# Substitutions in a minibinder against 2-hydroxychromene-2-carboxylate isomerase

The target is 2-hydroxychromene-2-carboxylate isomerase, an enzyme from Pseudomonadota.

Target sequence: MTTVDFYFDLSSPWTCLAFHNIQPIIEENGATIVWKPFLVGGVFNAVNQDVYAARENPDNRKFVHSFRVLKDWAKLAGLPMNFPSEHHPVKSVHAMRLCCALEADQAALHKFATAAFAAYYDEQHNLDDPAVLIAIADEAGLDGAALAARSQEQEVKDRLRANTDEAIARGAYGSPSIFVPFGDGERMYFGNDQLPLVNWAIKQGAQ

Starting sequence of the 70-residue minibinder: MTSDEAVFDFLSRQIPNLSDERLEAIVKKLKGIHEEIFNEFAENLRKAKSEEAALDYYLFALFELSIYPQ

A model of the two together, with the target as the first chain:
């Protein structure tokens, strides 16, 4: 049984795509996935300062093209991508703390993350709004008010920080970061476009 | 035209039917994330030769702003 760790931040549109596209891969291989909430901004600050230096070169062609490619990937997957919205860039820390509050219940976390991705990338709701987060959780069949209260506990805040530090220590430099057992160690893959390699690596480890 | 006014004017065209209060809130948010990026965006808007160019500058500014912690 291969267990794949998937580190995610709801603020990343590429993570939205990979979150959906990896699920058939996991199912087809009989693998297990562990969803791990983290903060990609913390990863950038710690280990990937090159993303900040890019602004000193104002050649916008590459970044604008990547946005068009994002839209094409969404169309290929049959996923709505009404992005960016008026709320972009969104402060995701509160949403990610709710994810950490659910982390011990992976099925509930999956339900919440699925609903939260749709709320932000399809319905253009503000993930920085506590009332929105409560409504998302309620619609996913969870107790939104209880989760919002739980997300304020220091243990949950510490868990989000710990997950972010863990991803960095394992080699992450962005979102999503996907870890697959491989040989006597692991392989890290980054982003939606590397999912064919995730599929390949799962099959190698299952030998 | 101030940087705030240039960005406000652009956003009012991109998001029609949004109240002035909400548009002002967006301008303040973007500026608060990183003022130098915001000012460069505003300057690019002032020199943009088409709405398509202005949109490209906007998407690039949003990308740059999205990688800074909030």
């Amino acid at each position: 049984m291969t267990t794949v760790d998937f580190y995610f931040d709801l603020s990343s549109p590429w993570t939205c795509l990979a979150f959906h596209n990896i699920q058939p891969i996991i199912e087809e291989n009989g693998a297990t996935i562990v969803w791990k909430p983290f903060l990609v901004g913390g990863v950038f600050n710690a280990v990937n300062q090159d993303v900040y230096a890019a602004r000193e070169n104002p050649d916008n062609r590459k970044f604008v093209h990547s946005f068009r490619v994002l839209k094409d990937w969404a169309k290929l997957a049959g996923l709505p991508m009404n992005f960016p919205s008026e709320h972009h860039p969104v402060k995701s820390v509160h949403a990610m703390r709710l994810c950490c509050a659910l982390e011990a219940d992976q099925a509930a976390l999956h339900k919440f993350a699925t609903a939260a991705f749709a709320a932000y990338y399809d319905e253009q709701h503000n993930l920085d709004d506590p009332a929105v987060l409560i409504a998302i959780a309620d619609e996913a069949g969870l107790d939104g008010a209880a989760l919002a209260a739980r997300s304020q506990e220091q243990e949950v805040k510490d868990r989000l920080r710990a997950n972010t530090d863990e991803a960095i220590a394992r080699g992450a430099y962005g979102s999503p970061s996907i870890f697959v057992p491989f040989g006597d160690g692991e392989r890290m893959y980054f982003g939606n476009d590397q999912l064919p390699l995730v599929n390949w690596a799962i099959k190698q480890g299952a030998q | 035209m101030t940087s705030d006014e240039a960005v406000f004017d652009f956003l009012s065209r991109q998001i029609p039917n949004l109240s002035d209060e909400r548009l002002e809130a967006i301008v303040k948010k973007l500026k608060g994330i990183h003022e130098e990026i915001f000012n460069e965006f505003a300057e690019n808007l002032r020199k943009a030769k088409s709405e398509e160019a202005a949109l490209d500058y906007y998407l690039f500014a949003l990308f740059e702003l999205s990688i800074y912690p909030q």

The site on the target combines helical residues, including Phe44, Val51, Arg55, Asn60, Phe63, Val64 and Phe67, with loops at Asn57–Asp59 and Pro84–Lys91. All structures and binding outcomes here are computed predictions, not experimental measurements. Substitutions are always in the binder.

## 1. Ile37 to Leu, Ile67 to Lys, Tyr68 to His

With Ile37 to Leu in helix 3, plus Ile67 to Lys and Tyr68 to His in the tail, the predicted interaction suffers. Neither this design nor the start is placed reliably on the target, so contacts cannot explain why. The start remains the current lead.

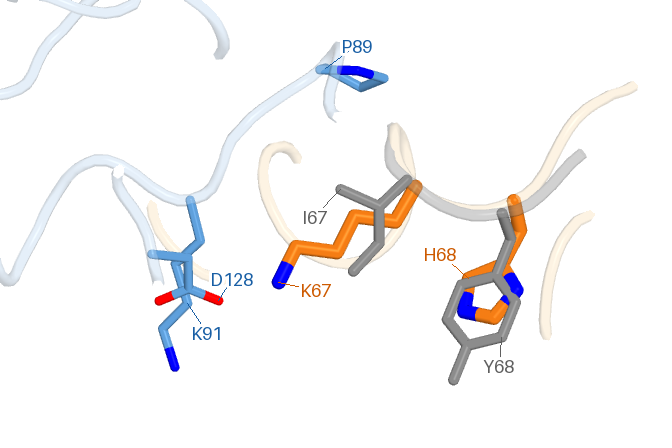
Ile67 to Lys and Tyr68 to His near target Pro89, Lys91 and Asp128, with the old binder overlaid on the new pose (old side chains gray, new orange, target blue). Throughout, dashed lines are the polar contacts of just the one model drawn; the text counts only contacts that most of the models share.

## 2. Glu36 to Lys, Tyr57 to Ile, Glu64 to Gln

Glu36 to Lys, Tyr57 to Ile and Glu64 to Gln bring a loss in predicted complex formation. Helices 3 and 4 give up acidic groups and an aromatic ring, but the binding mode stays uncertain, as does the cause.

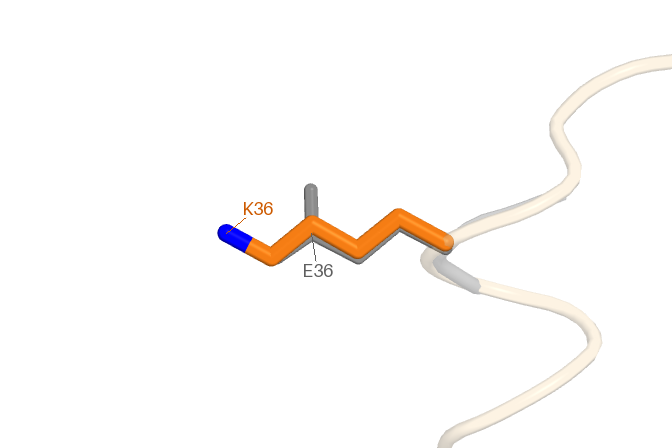
Glu36 to Lys, with the old binder overlaid on the new pose and no target residue near enough to draw.

## 3. Tyr57 to His

Relative to the current lead, Tyr57 to His is predicted to favor complex formation. The binder now takes a defined position, with His57 in helix 4 hydrogen-bonding to target Asn60. A compact polar ring plausibly suits that amide better than the longer tyrosine. His57 is carried forward.

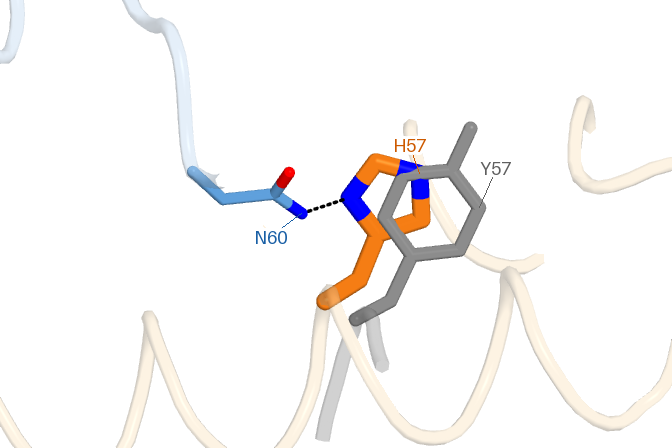
Tyr57 to His beside target Asn60.

## 4. Phe63 to Val, Ile67 to Trp, Gln70 to Tyr

The design with Phe63 to Val, Ile67 to Trp and Gln70 to Tyr loses heavily on predicted affinity. In the current lead, binder Phe63 rests against target Phe63, and Ile67 against target Phe44 and Val51. Gln70 hydrogen-bonds to the backbone of target Pro89 and lies along target Lys91. Resizing all three may spoil the fit, since the design no longer docks convincingly.

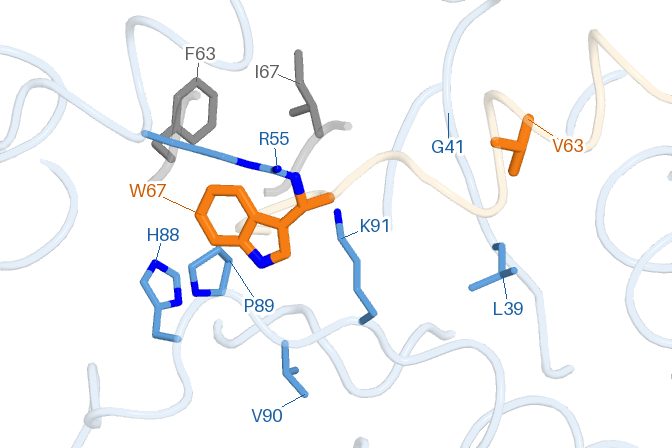
Ile67 to Trp and Phe63 to Val, with target residues including Leu39, Arg55, His88 and Pro89.

## 5. Gln14 to Phe, Ile15 to Tyr, Phe60 to Arg

Incorporating Gln14 to Phe, Ile15 to Tyr and Phe60 to Arg is expected to boost affinity greatly. In helix 4, Phe60 simply lies against target Asn60 and Phe63. Arg60 keeps those contacts and adds hydrogen bonds to target Asn60 and the target backbone at Ala54, Arg55 and Asn57–Asp59. Its guanidinium group is well suited to exposed carbonyls.

Where Ile15 only grazes target Glu86, Tyr15 reaches from its loop to contact target Ser85 and Glu86 and bond to their backbone. Phe14 in helix 1 has no consistent partner, and Glu36 loses its packing against target Arg55. All three substitutions are carried forward, their separate contributions unresolved by this comparison.

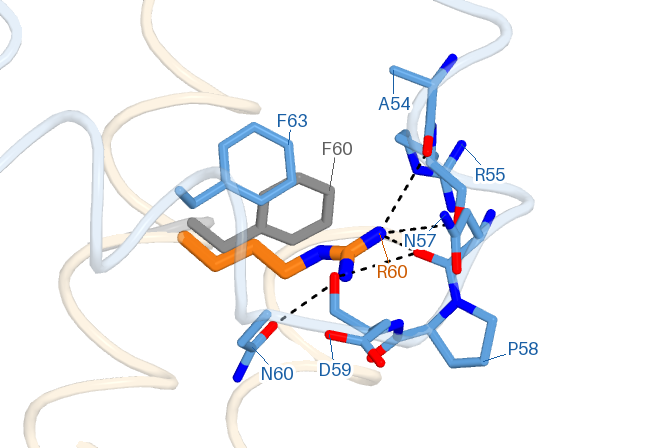
Phe60 to Arg among target Ala54, Arg55, Asn57–Asn60 and Phe63.

## 6. Ile67 to Phe

Ile67 to Phe is predicted to be roughly affinity-neutral. Either side chain covers target Phe44 and Val51, although contact with target Tyr52, including a backbone hydrogen bond, disappears. This hydrophobic patch seems to accept both shapes. The current lead keeps Ile67.

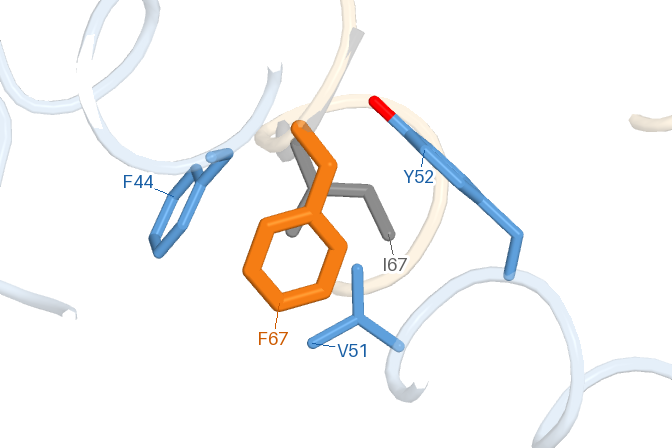
Ile67 to Phe beside target Phe44, Val51 and Tyr52.

## 7. Leu59 to Met, Arg60 to Asp, Leu65 to Lys

With Leu59 to Met, Arg60 to Asp and Leu65 to Lys, all in helix 4, the modelled interaction suffers badly. In the current lead, Leu59 meets target Phe67 and Pro84, while Leu65 brushes target Pro89. The new design has no dependable placement. Aspartate cannot replace arginine as a donor to backbone carbonyls, a likely cause that is not isolated here.

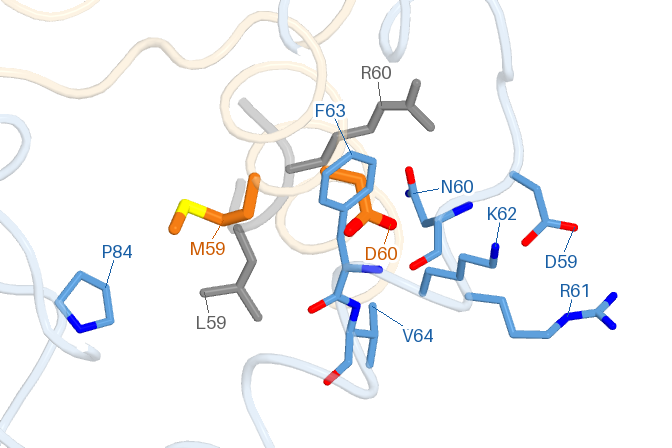
Arg60 to Asp and Leu59 to Met, overlaid on the earlier pose near target Asp59–Val64 and Pro84.

## 8. Leu18 to Asn, Leu65 to Lys

For Leu18 to Asn with Leu65 to Lys, the computed consequence is a large loss in complex formation. Polar groups replace the loop leucine that leans on target Glu86 and the helical leucine near target Pro89, and no clear binding mode remains. Lys65 also appears in design 7, which makes it suspect without proving it responsible.

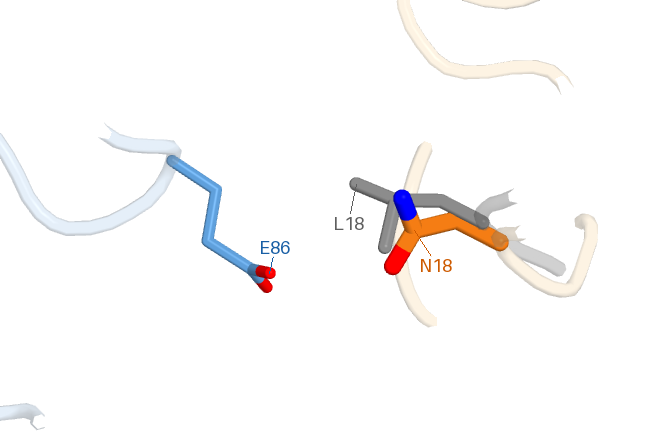
Leu18 to Asn, overlaid on the earlier pose beside target Glu86.

## 9. Leu65 to Trp, Tyr68 to Trp

Relative to the current lead, Leu65 to Trp with Tyr68 to Trp is predicted to strongly disfavor complex formation. Trp65 meets target Pro89, and Trp68 keeps the contact with target Tyr52, but the binder shifts. Leu59 leaves target Pro84, while Arg60 and Gln70 lose their bonds to the target backbone at Pro58 and Pro89, respectively. The added bulk appears to displace useful contacts.

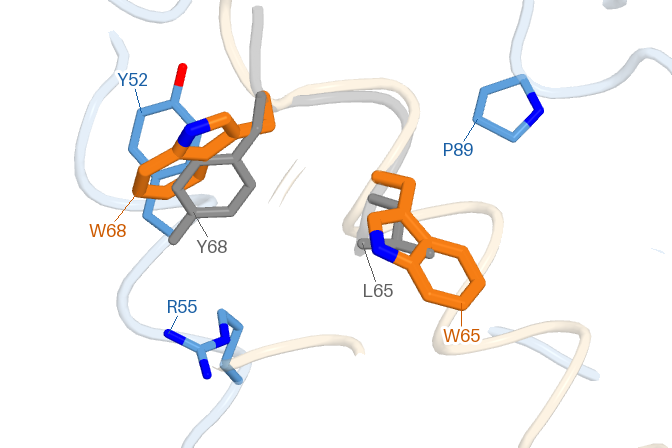
Tyr68 to Trp and Leu65 to Trp with target Tyr52, Arg55 and Pro89.

## 10. Leu59 to Phe

Against the current lead, Leu59 to Phe loses on predicted affinity. The ring retains target Phe67 and Pro84 as partners. Elsewhere, Phe14 reaches target Pro84 and Asp56 pairs with target Arg68. However, His57 loses its bond to target Asn60, Arg60 its bond to target Asn57, and Tyr15 its packing against target Glu86. The larger side chain probably unsettles its neighbours.

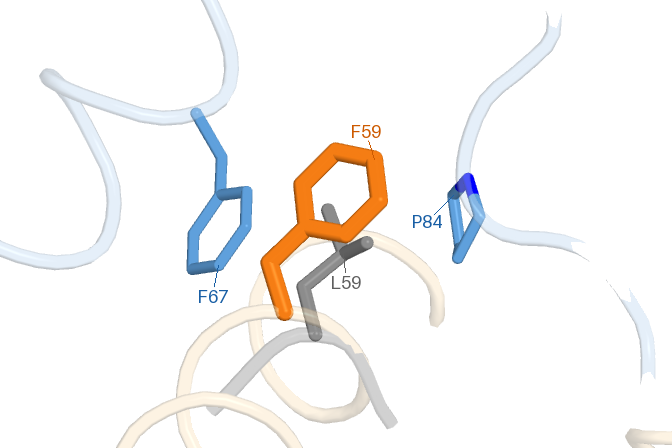
Leu59 to Phe beside target Phe67 and Pro84.

## 11. Glu40 to Asp, Arg60 to Leu

Incorporating Glu40 to Asp and Arg60 to Leu is expected to reduce affinity. Asp40 in helix 3 preserves the salt bridge to target Arg55. Leu60 still touches target Asn60 and Phe63, but arginine's hydrogen bonds vanish, as does that of His57. These losses seem to outweigh new contacts from Phe14 and Tyr15 to target Pro84, and from Glu52 to target Arg68.

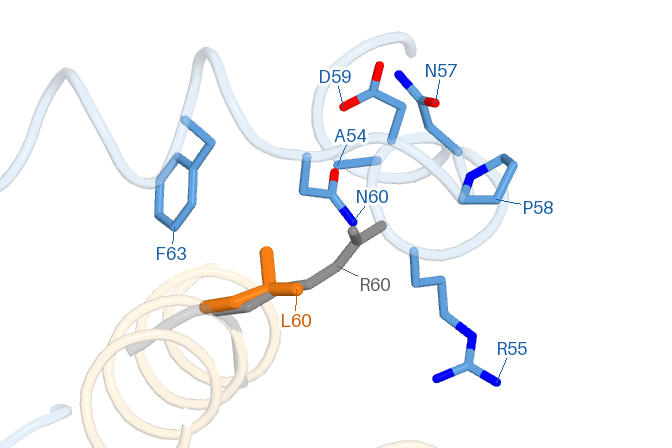
Arg60 to Leu among target Ala54, Arg55, Asn57–Asn60 and Phe63.

## 12. Glu40 to Trp

Glu40 to Trp is predicted to be sharply affinity-reducing. A bulky neutral ring replaces the carboxylate paired with target Arg55, and the binder's position becomes uncertain. Lost charge pairing, crowding or both could be responsible.

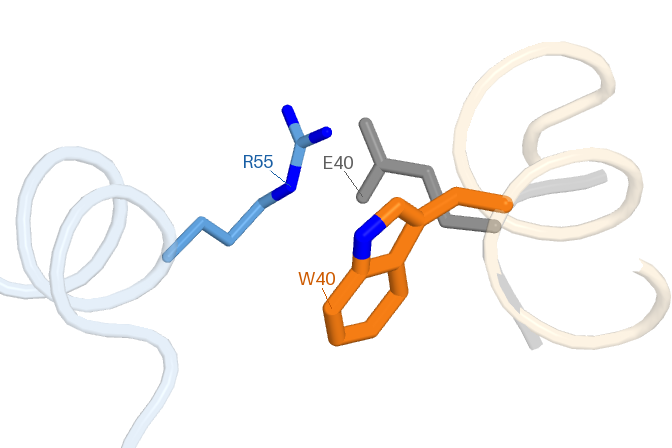
Glu40 to Trp, overlaid on the earlier pose beside target Arg55.

## 13. Asp56 to Gly, Ile67 to Phe

With Asp56 to Gly and Ile67 to Phe, the predicted interaction benefits greatly. Asp56 in helix 4 presses against hydrophobic target Val64, whereas Gly56 only skims target Asn60, Phe63 and Val64. Binder Phe67 again covers target Phe44 and Val51. Leu55 now reaches target Phe67, and Phe14 and Tyr15 engage target Pro84. Ile37, Leu59 and Arg60 give up interactions with target Arg55, Pro84 and the Pro58 backbone, respectively.

Because Ile67 to Phe alone is neutral in design 6, the gain points to Gly56, by itself or in combination. Removing the side chain may let the helix sit closer. Both substitutions are carried forward.

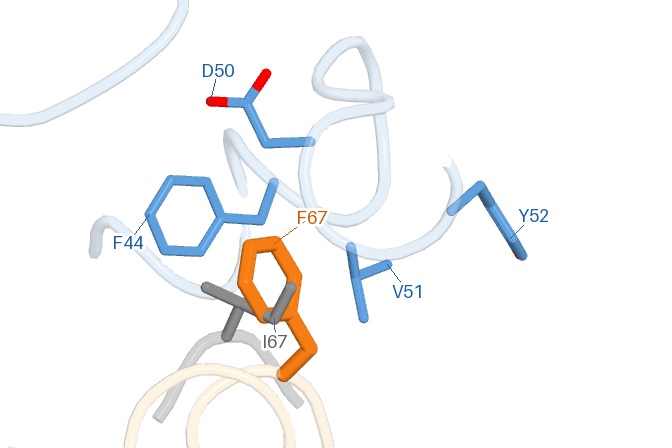
Ile67 to Phe with target Phe44, Asp50, Val51 and Tyr52.

## 14. Leu18 to Met, Leu55 to Val

Leu18 to Met and Leu55 to Val produce a loss in modelled complex formation. Met18 maintains contact with target Glu86, but Val55 in helix 4 no longer holds target Phe67, and Glu64 leaves target Val51. Valine's shorter reach is a plausible cause, though it is not tested alone.

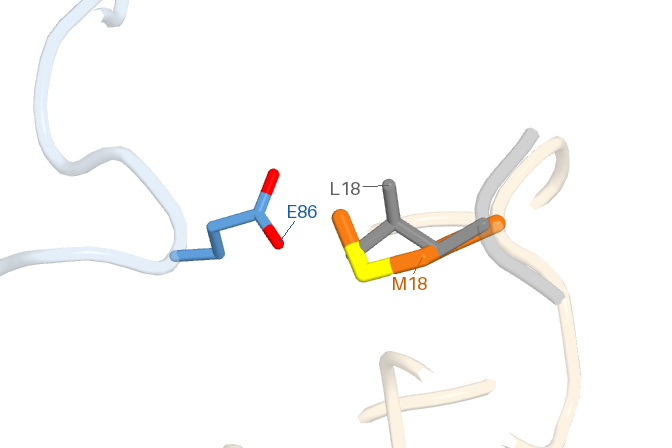
Leu18 to Met beside target Glu86.

## 15. Arg60 to Glu, Glu64 to Lys

Compared with the current lead, Arg60 to Glu with Glu64 to Lys is predicted to disfavor complex formation. Glu60 retains target Asn60 and Phe63 as partners but loses the backbone hydrogen bonds. Glu64 contacts target Val51 and pairs with target Arg55, whereas Lys64 merely brushes target Tyr52. Glu36 also loses its salt bridge to target Arg55, and binder Phe63 leaves target Asp50 and Ala54. Either charge reversal could be at fault.

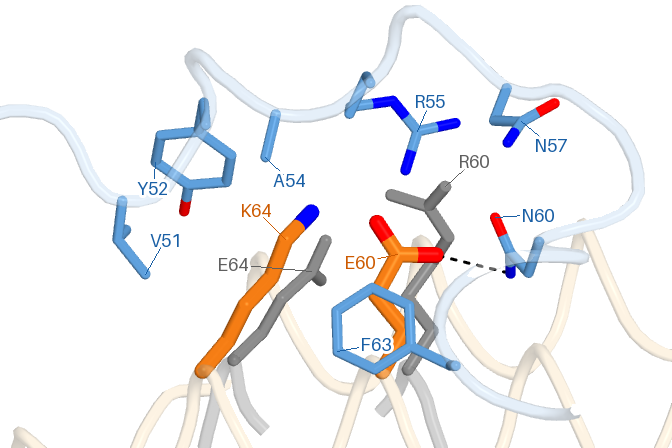
Arg60 to Glu and Glu64 to Lys, with target residues including Val51, Tyr52, Arg55, Asn60 and Phe63.

## 16. Gly56 to Val

Against the current lead, Gly56 to Val loses by a wide margin on predicted affinity. Val56 makes fuller contact with target Asn60 and Val64, Leu59 regains target Pro84, and Tyr15 bonds to target Glu86 again. However, Leu55 leaves target Phe67, and Phe14 and Tyr15 lose the interactions with target Pro84 gained in design 13. Both aspartate and valine trail glycine, suggesting that size matters more than charge here.

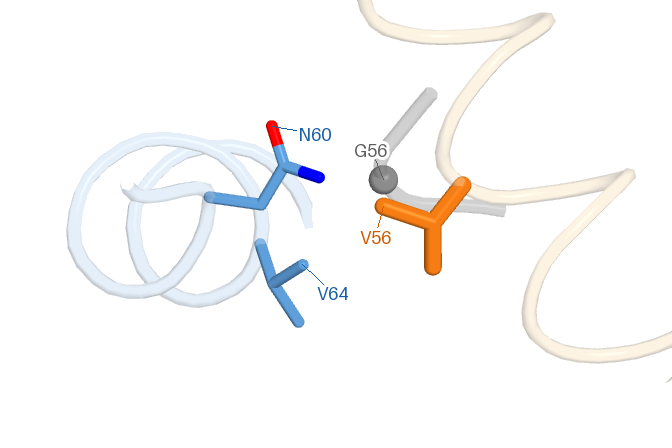
Gly56 to Val beside target Asn60 and Val64.

## The final design and what the target wants

Design 13 is the best overall, with predicted binding far better than the start. It carries Gln14 to Phe, Ile15 to Tyr, Asp56 to Gly, Tyr57 to His, Phe60 to Arg and Ile67 to Phe.

Final sequence: MTSDEAVFDFLSRFYPNLSDERLEAIVKKLKGIHEEIFNEFAENLRKAKSEEAALGHYLRALFELSFYPQ

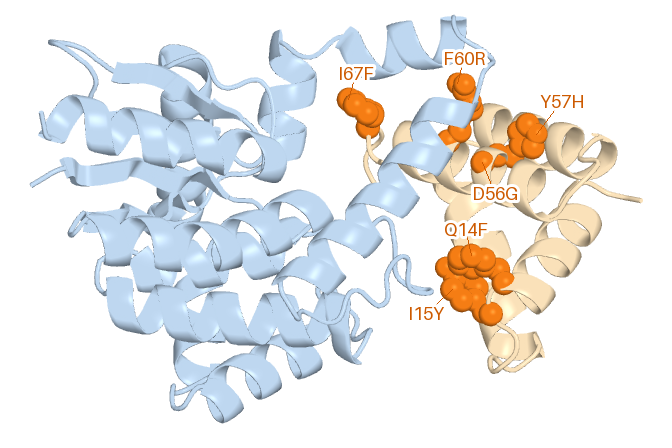
The final complex, with the target pale blue, the binder pale orange and side chains that differ from the start as orange spheres.

The predictions favor an interface centred on binder helix 4: glycine at 56 for clearance, histidine at 57 for target Asn60, and arginine at 60 to donate hydrogen bonds to the target backbone. Around these, binder Leu55, Leu59 and Phe63 cover the patch formed by target Phe63 and Phe67, while acidic residues at 36, 40 and 64 pair with target Arg55. At the edges, binder Phe14 and Tyr15 engage the target's Pro84–Glu86 loop, and isoleucine or phenylalanine at 67 covers target Phe44 and Val51.

Single substitutions argue against valine at binder position 56, phenylalanine at 59 and tryptophan at 40. Less certainly, because the changes come in combination, the predictions also disfavor replacing Arg60, shortening Leu55, reversing the charge at 64, and placing lysine or tryptophan at 65.